The starting design was a 126-residue nanobody (VHH) that sat with its CDR2 and CDR3 loops against a DUF6894 domain-containing protein from Alphaproteobacteria. All structures and binding outcomes described here were predicted by computer, and none was measured.

Target sequence: MPRYYFRLTDGKQVFNNHKGIDLAGPAAAREDAVAFARSLAQGAVMPGFNWSGWLVSITDEHGRQVDEVPIDAVG

Starting nanobody: EVQLVESGGGLVQPGGSLRLSCAASGRTDSIGFMAWFRQAPGQEREFVAGIIVSLGLSLYADSVRGRFTNSRDNSKNTLYLQMNSLRAEDTAVYYCAAAVEVDPDELKRADYYDYWGQGTLVTVSS

Predicted starting complex, target first:
Amino acid sequence: MPRYYFRLTDGKQVFNNHKGIDLAGPAAAREDAVAFARSLAQGAVMPGFNWSGWLVSITDEHGRQVDEVPIDAVG
Amino acid sequence: EVQLVESGGGLVQPGGSLRLSCAASGRTDSIGFMAWFRQAPGQEREFVAGIIVSLGLSLYADSVRGRFTNSRDNSKNTLYLQMNSLRAEDTAVYYCAAAVEVDPDELKRADYYDYWGQGTLVTVSS
């Protein structure tokens, strides 16, 4: 299975997990990113934080951006 | 209360590696973010790296990106810092710190953090 890396970013700071996760393809990766972004928008971790300008970014094992999900667009 | 205890510091040659540990105890379920800061003599404490505990996502200072790696043992409430390709300018006392809340705009400021360890000395010298 291809490996994908999820990043949380405002364009200046990047929070990442260097382990990644194996998923069936880009559509599965986007589905997971949308769920993650929705969880953040609902205040699961940082309640009340203004997510304007923040993205969940998906990259592949070659470091190329596969997709991005604006956090304020899912909530 | 939360207690933080660092270990793993020592003397190492340039280009070498060390692994630091920070063991957290007490009310650790309240911790949102754990971080490493360092302080060289005559300098202010400087953010090195940190991790959002619930998400496992790490933030690094530009000066250490690609050389240092955070990781956390899910079962032990222990934060690790793997330090590779060490340079003389990495010489400092390294402190573990913890914050209850996570505000991405505040995480590089030392005065944001609620709990601090005692520090562990890292010396990079030939």

Residues are numbered sequentially along each chain, not by an antibody scheme. The interface centred on target Phe15, a strand residue surrounded by binder Ile52, Leu57, Leu59, Pro104 and Leu107. In CDR2, Ser58 formed a backbone-to-backbone hydrogen bond with target Asn16, while Leu55 and Leu57 reached Phe36 on a target helix. In CDR3, Pro104 lay against target Met46, Phe49 and Trp54. Each round made replacements in the best design so far, called the reference, and was compared with it.

## Round 1

Ser58→Pro with Leu59→Val came out far behind in the prediction. Ser58 had paired with the backbone of target Asn16, and Leu59 had rested on target Phe15, but the variant could not be placed reliably. Proline lacks an amide hydrogen and may have disrupted the pairing, although the shorter valine could also have contributed.

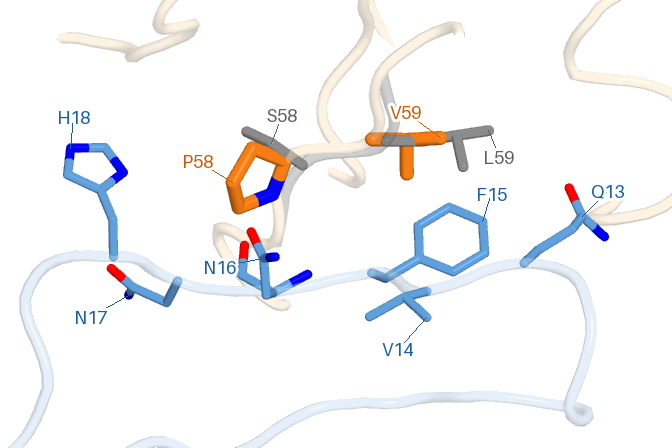
Ser58→Pro and Leu59→Val overlaid on the reference pose near target Phe15 and Asn16, with old side chains gray, new ones orange and target residues blue. The close-ups each come from a single predicted structure, whose polar contacts are dashed; the discussion ignores those that don't recur across predictions.

## Round 2

Leu59→Trp and Pro104→Gly were predicted to diminish binding greatly. Both original residues had touched target Phe15, and Pro104 had also made a backbone hydrogen bond to target Gln13. No dependable pose emerged. Glycine plausibly removed packing surface and loosened CDR3, but its effect was not separated from that of the bulky tryptophan.

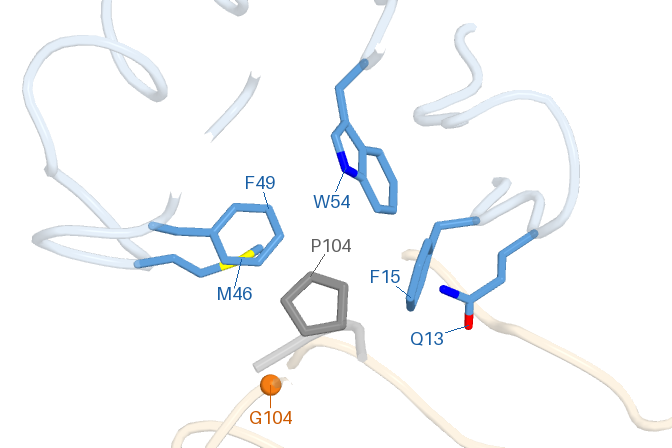
Pro104→Gly on the reference pose, among target Gln13, Phe15, Met46, Phe49 and Trp54.

## Round 3

With Pro104→Trp and Asp105→Met, the design fell far behind in the prediction. Methionine removed a negative charge that had lain near target Asp10, yet the binding mode became uncertain. Tryptophan may have been too large for the largely aromatic patch that had held proline.

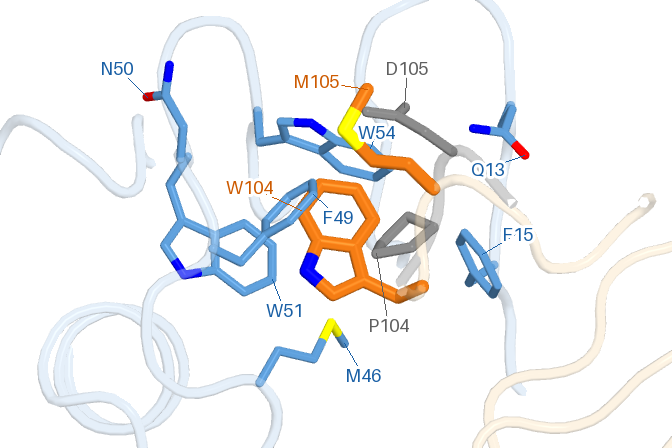
Pro104→Trp and Asp105→Met on the reference pose, near target Phe15, Phe49 and Trp54.

## Round 4

Combining Leu55→Tyr with Val102→Phe sharply diminished predicted binding. Leu55 had contacted target Phe36 and Val45, and Val102 had contacted target Met46. The larger aromatic rings may have crowded these sites, though there was no trustworthy pose in which to check.

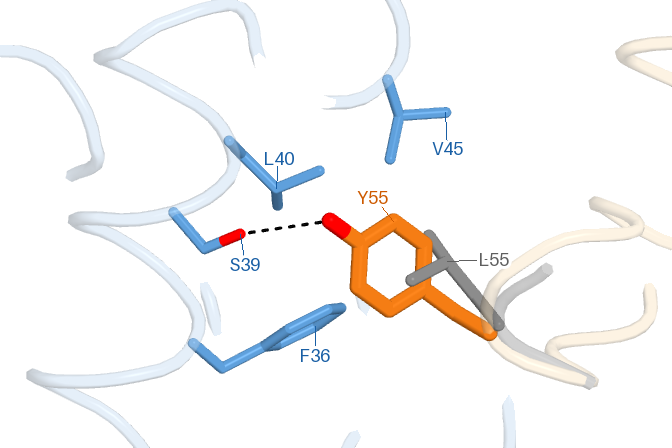
Leu55→Tyr beside target Phe36, Ser39, Leu40 and Val45.

## Round 5

Leu55→Ile and Leu107→Phe left the variant far behind in the prediction. Leu55 had lain against target Phe36 and Val45, and Leu107 against target Phe15; the new contacts could not be assigned. Both replacements were hydrophobic, suggesting that shape mattered at one or both positions.

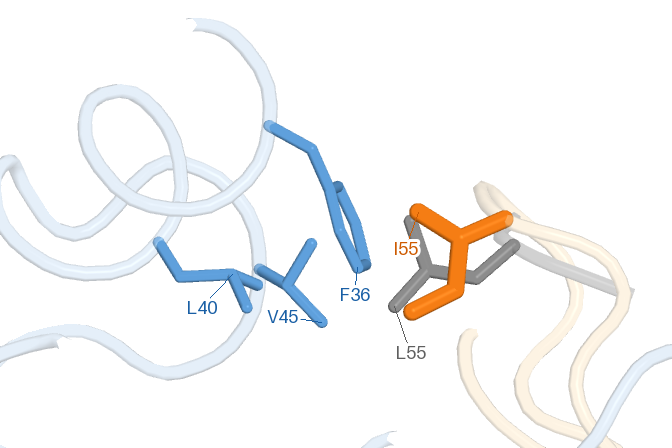
Leu55→Ile beside target Phe36, Leu40 and Val45.

## Round 6

The pair Leu59→Trp and Val102→Met was predicted to diminish binding severely. The original side chains had met target Phe15 and Met46, respectively, whereas the variant had no well-defined placement. Trp59 was shared with round 2, making its bulk a possible cause, but it was never tested alone.

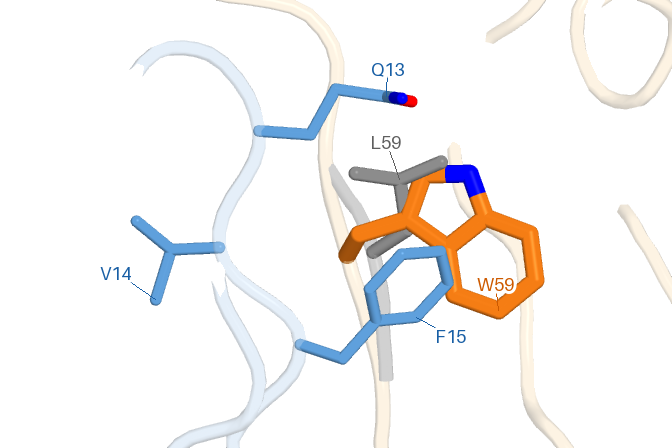
Leu59→Trp on the reference pose, next to target Gln13, Val14 and Phe15.

## Round 7

Leu57→Trp with Ser58→Trp came out behind in the prediction. Trp57 kept leucine's contacts with target Leu8, Phe15, Asn16, Asn17 and Phe36 and added Phe6 and Arg7. Trp58 retained the backbone bond and reached target His18. These broader contacts did not explain the setback.

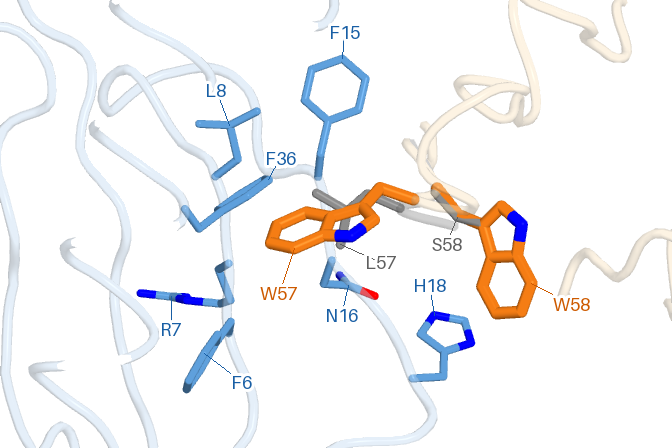
Leu57→Trp and Ser58→Trp with target Phe6, Arg7, Phe15, His18 and Phe36.

## Round 8

Ser58→Leu with Glu101→Asn came out ahead in the prediction. Leu58 preserved the backbone bond to target Asn16 and added packing against target His18, while binder Asp105 gained contact with target Phe49. Position 101 had no steady contact before or after, so any benefit from removing its charge was presumably indirect. Both replacements entered the reference.

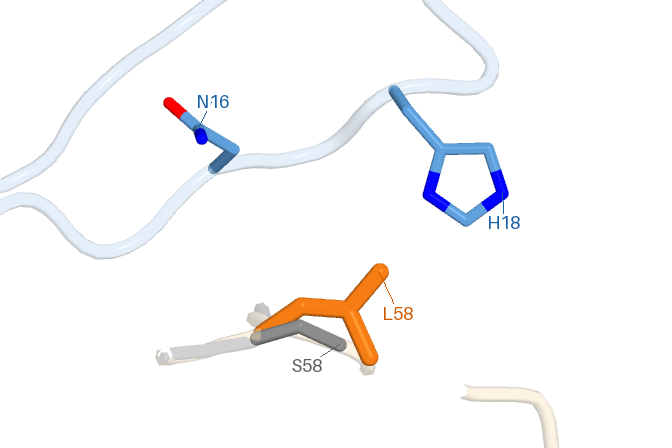
Ser58→Leu beside target Asn16 and His18.

## Round 9

Phe33→Tyr and Asp105→Tyr greatly diminished predicted binding. Phe33, in CDR1, had only grazed target Phe15, and Asp105 had rested on target Phe49 near Asp10. The variant's position was unresolved. As in round 3, removing a potentially repulsive charge was not enough, perhaps because of the added bulk.

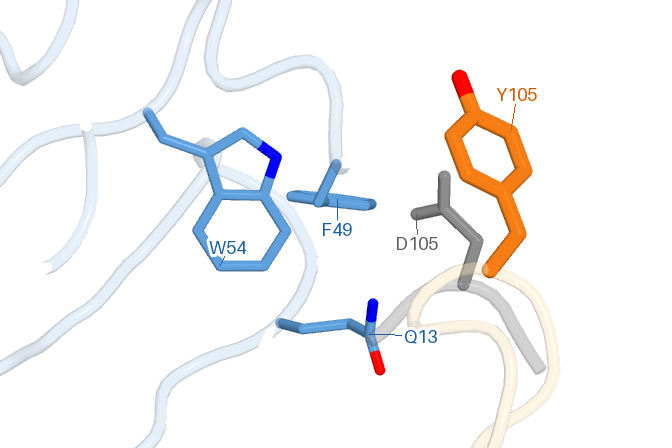
Asp105→Tyr on the reference pose, near target Gln13, Phe49 and Trp54.

## Round 10

The reversion Leu58→Ser, together with Asp103→Asn, was predicted to boost binding. Ser58 gave up the contact with target His18 but kept the backbone bond. Position 103 only brushed target Phe49 in either form, while the like-charge approach of binder Asp105 to target Asp10 disappeared. Both replacements were carried forward. Since rounds 8 and 10 changed position 58 in opposite directions, their shared removal of a negative charge from CDR3 was the simpler explanation for the gains.

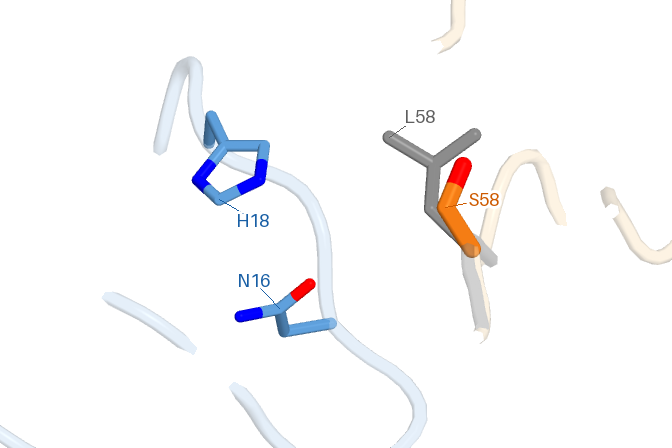
Leu58→Ser beside target Asn16 and His18.

## Round 11

Introducing Pro104→Arg and Asp105→Lys put the design far behind in the prediction. Both original residues had touched target Phe49, and no credible complex was obtained without them. Long cationic side chains probably suited this nonpolar patch poorly.

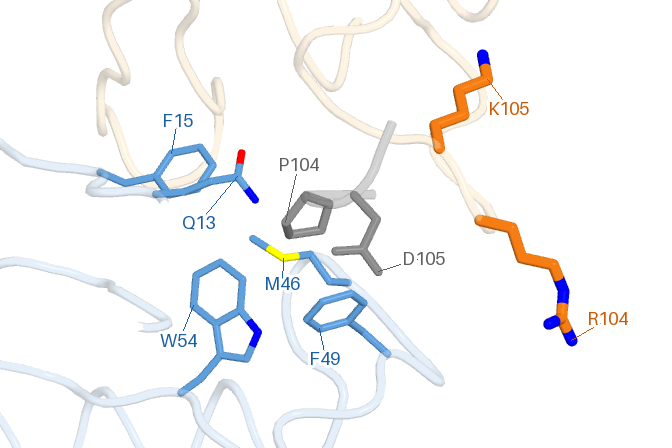
Pro104→Arg and Asp105→Lys on the reference pose, near target Met46, Phe49 and Trp54.

## Round 12

Leu57→Gly and Leu59→Phe were predicted to diminish binding steeply. Leu57 had bridged the target's strands and helix, and both leucines had flanked target Phe15. The variant lacked a reliable pose. Glycine would be expected to leave a gap that a larger ring at position 59 might not fill.

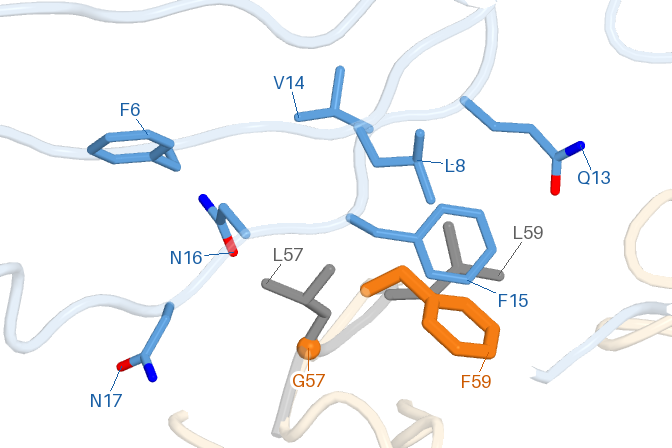
Leu57→Gly and Leu59→Phe on the reference pose, near target Leu8, Phe15 and Asn16.

## Round 13

The variant carrying Leu55→Tyr and Leu57→Glu finished far behind in the prediction. The two leucines had shared target Phe36, but their successors could not be located with confidence. Burying a carboxylate near target Leu8 and Phe15 was probably costly, and Tyr55 had already accompanied a loss in round 4.

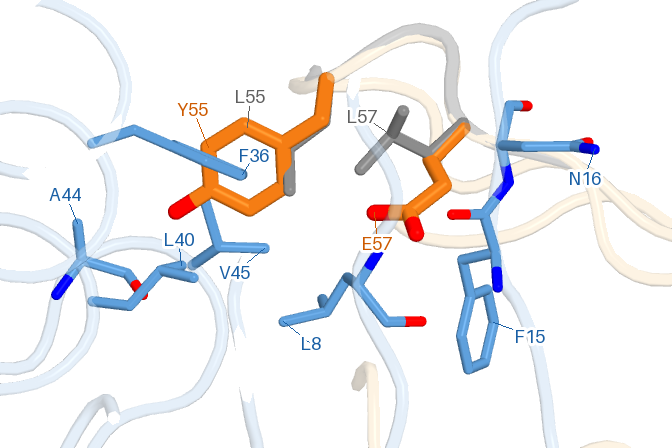
Leu55→Tyr and Leu57→Glu on the reference pose, near target Leu8, Phe15, Phe36 and Val45.

## Round 14

Leu55→Arg with Ser58→Ala strongly diminished predicted binding. Arg55 kept contact with target Phe36, lost Val45, and formed a salt bridge to target Asp32 and a backbone hydrogen bond to Asn17. Ala58 maintained the backbone pairing. Although binder Phe33, Asn101 and Val102 gained contacts, Leu57 left target Leu8 and Pro104 left target Phe15. The new interactions apparently did not compensate for the disturbed central packing.

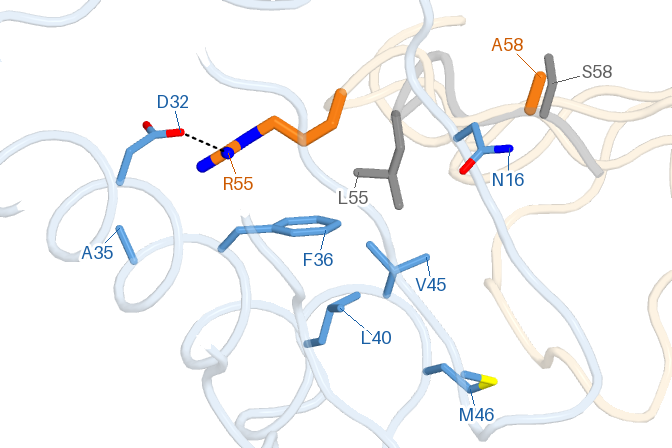
Leu55→Arg and Ser58→Ala with target Asn16, Asp32, Phe36 and Val45.

## Round 15

Ile52→Phe and Ser58→Thr came out far behind in the prediction. Phe52 extended beyond target Phe15 to Leu8, Phe36 and Leu40, and Thr58 kept the backbone bond. Some neighbours gained contacts, but binder Leu55, Leu57 and Val102 lost target Val45, Leu8 and Met46, respectively. The larger ring may have shifted the loops out of their earlier fit.

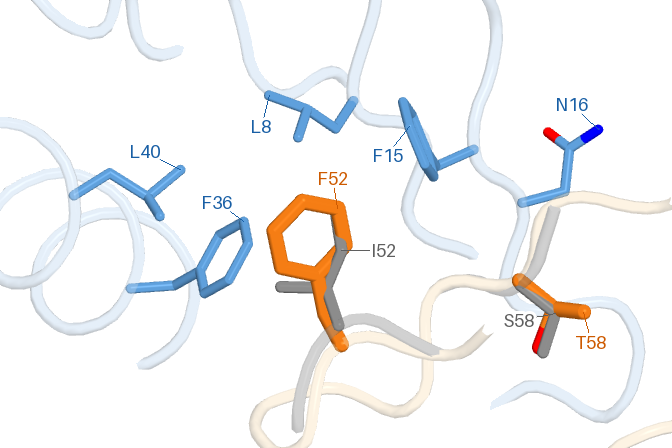
Ile52→Phe and Ser58→Thr near target Leu8, Phe15, Phe36 and Leu40, with the reference binder laid onto the new pose.

## Round 16

Gly56→Asp and Leu57→Met were predicted to boost binding. Where glycine had only skimmed target Asn16 and Asn17, Asp56 made a backbone hydrogen bond to Asn17 and a salt bridge with target Lys19. Met57 retained all of leucine's partners and added target Arg7, while binder Leu59 gained target Gln13. Charge complementarity, the fit of a flexible nonpolar chain, or both may have been responsible. This variant became the reference.

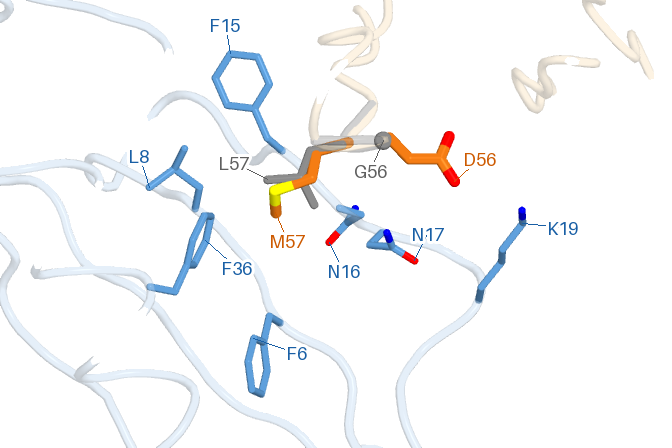
Gly56→Asp and Leu57→Met with target Leu8, Phe15, Asn17, Lys19 and Phe36.

## Round 17

With Asp56→Glu and Pro104→Val, the design came out behind in the prediction. Both new residues kept their predecessors' interactions, including the salt bridge to target Lys19, and binder Val102 gained target Val45. The contacts therefore offered no explanation, although losing proline's rigidity or lengthening the acidic side chain could have carried a cost.

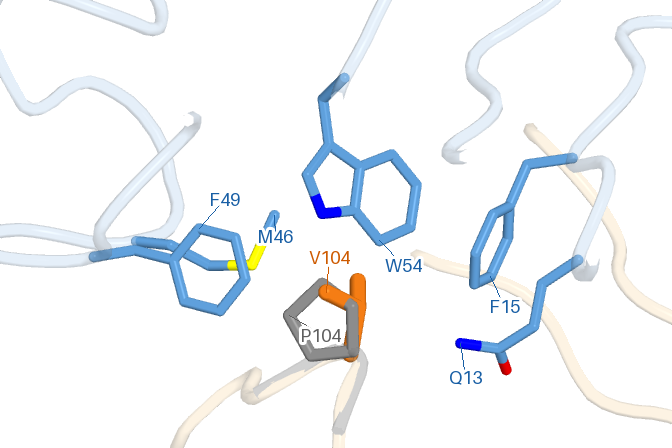
Pro104→Val among target Gln13, Phe15, Met46, Phe49 and Trp54.

## Round 18

Leu59→Tyr plus Pro104→Ser diminished predicted binding by a wide margin. Tyr59 stayed on target Phe15 but lost Gln13, and Ser104 no longer touched target Phe15 or Met46. Despite gains elsewhere, binder Met57 lost target Arg7, and framework Tyr60 lost its hydrogen bond and packing with target His18. A small polar serine probably covered the hydrophobic patch poorly, though tyrosine may have shared responsibility.

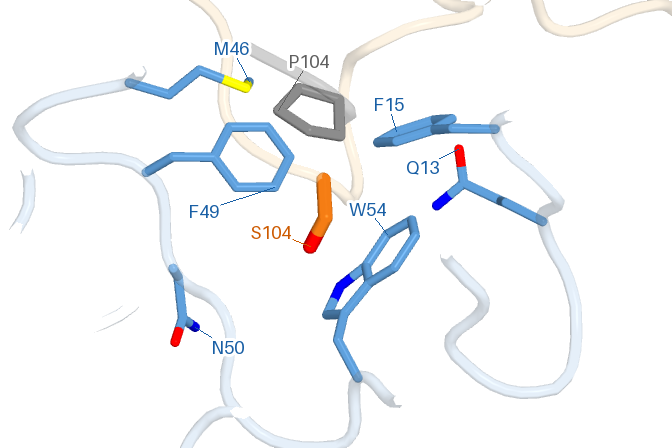
Pro104→Ser among target Gln13, Phe15, Met46, Phe49 and Trp54.

## Round 19

Asp56→Glu paired with Pro104→Tyr fell far behind in the prediction. Glu56 kept the salt bridge and Tyr104 the hydrophobic contacts, but their backbone hydrogen bonds to target Asn17 and Gln13 were lost. Binder Tyr60 and Asp105 also ceased packing against target His18 and Phe49, respectively. This variant differed from that of round 17 only at position 104, so tyrosine was tolerated less well than valine, presumably because of its size.

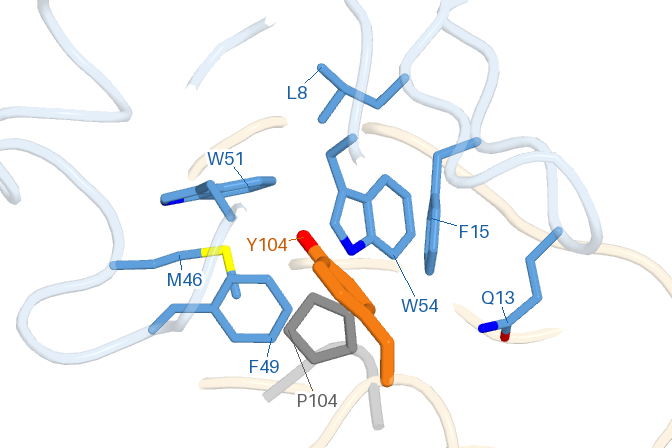
Pro104→Tyr among target Gln13, Phe15, Met46, Phe49 and Trp54.

## The final design and the target's preferences

The best design was that of round 16, which came out far ahead of the start in the prediction and had a confidently modelled interface. It carried Gly56→Asp, Leu57→Met, Glu101→Asn and Asp103→Asn.

Final nanobody: EVQLVESGGGLVQPGGSLRLSCAASGRTDSIGFMAWFRQAPGQEREFVAGIIVSLDMSLYADSVRGRFTNSRDNSKNTLYLQMNSLRAEDTAVYYCAAAVNVNPDELKRADYYDYWGQGTLVTVSS

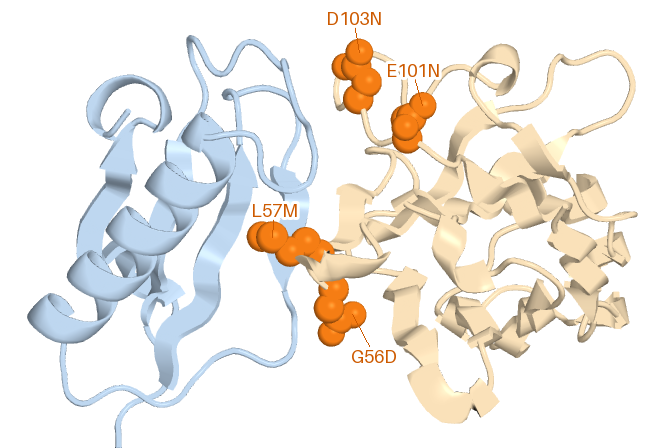
The final complex, with the target pale blue, the binder pale orange and side chains that differ from the start as orange spheres.

The predictions favored moderately sized nonpolar side chains around target Phe15, supplied by binder Ile52, Met57, Leu59, Pro104 and Leu107. Leu55 extended this surface to target Phe36 and Val45, and Val102 to target Met46. Compact, rigid Pro104 appeared especially well suited to the patch formed by target Met46, Phe49 and Trp54, as every variant that replaced it fell behind.

Around this core, the favored design paired the backbone of position 58 with target Asn16, for which serine sufficed. It also set a short acidic residue at 56 against target Lys19, kept Tyr60 on target His18, and had neutral amides at 101 and 103.

The predictions disfavored variants that put aromatic bulk into the aliphatic core, removed packing surface at 57 or 104, placed charges at 55, 57 or 104, or introduced proline at 58. Because replacements were made in pairs, these individual preferences are largely inferred. Overall, predicted binding improved when the central packing was preserved and charges around it were adjusted, whereas new contacts gained at the expense of that packing accompanied large losses.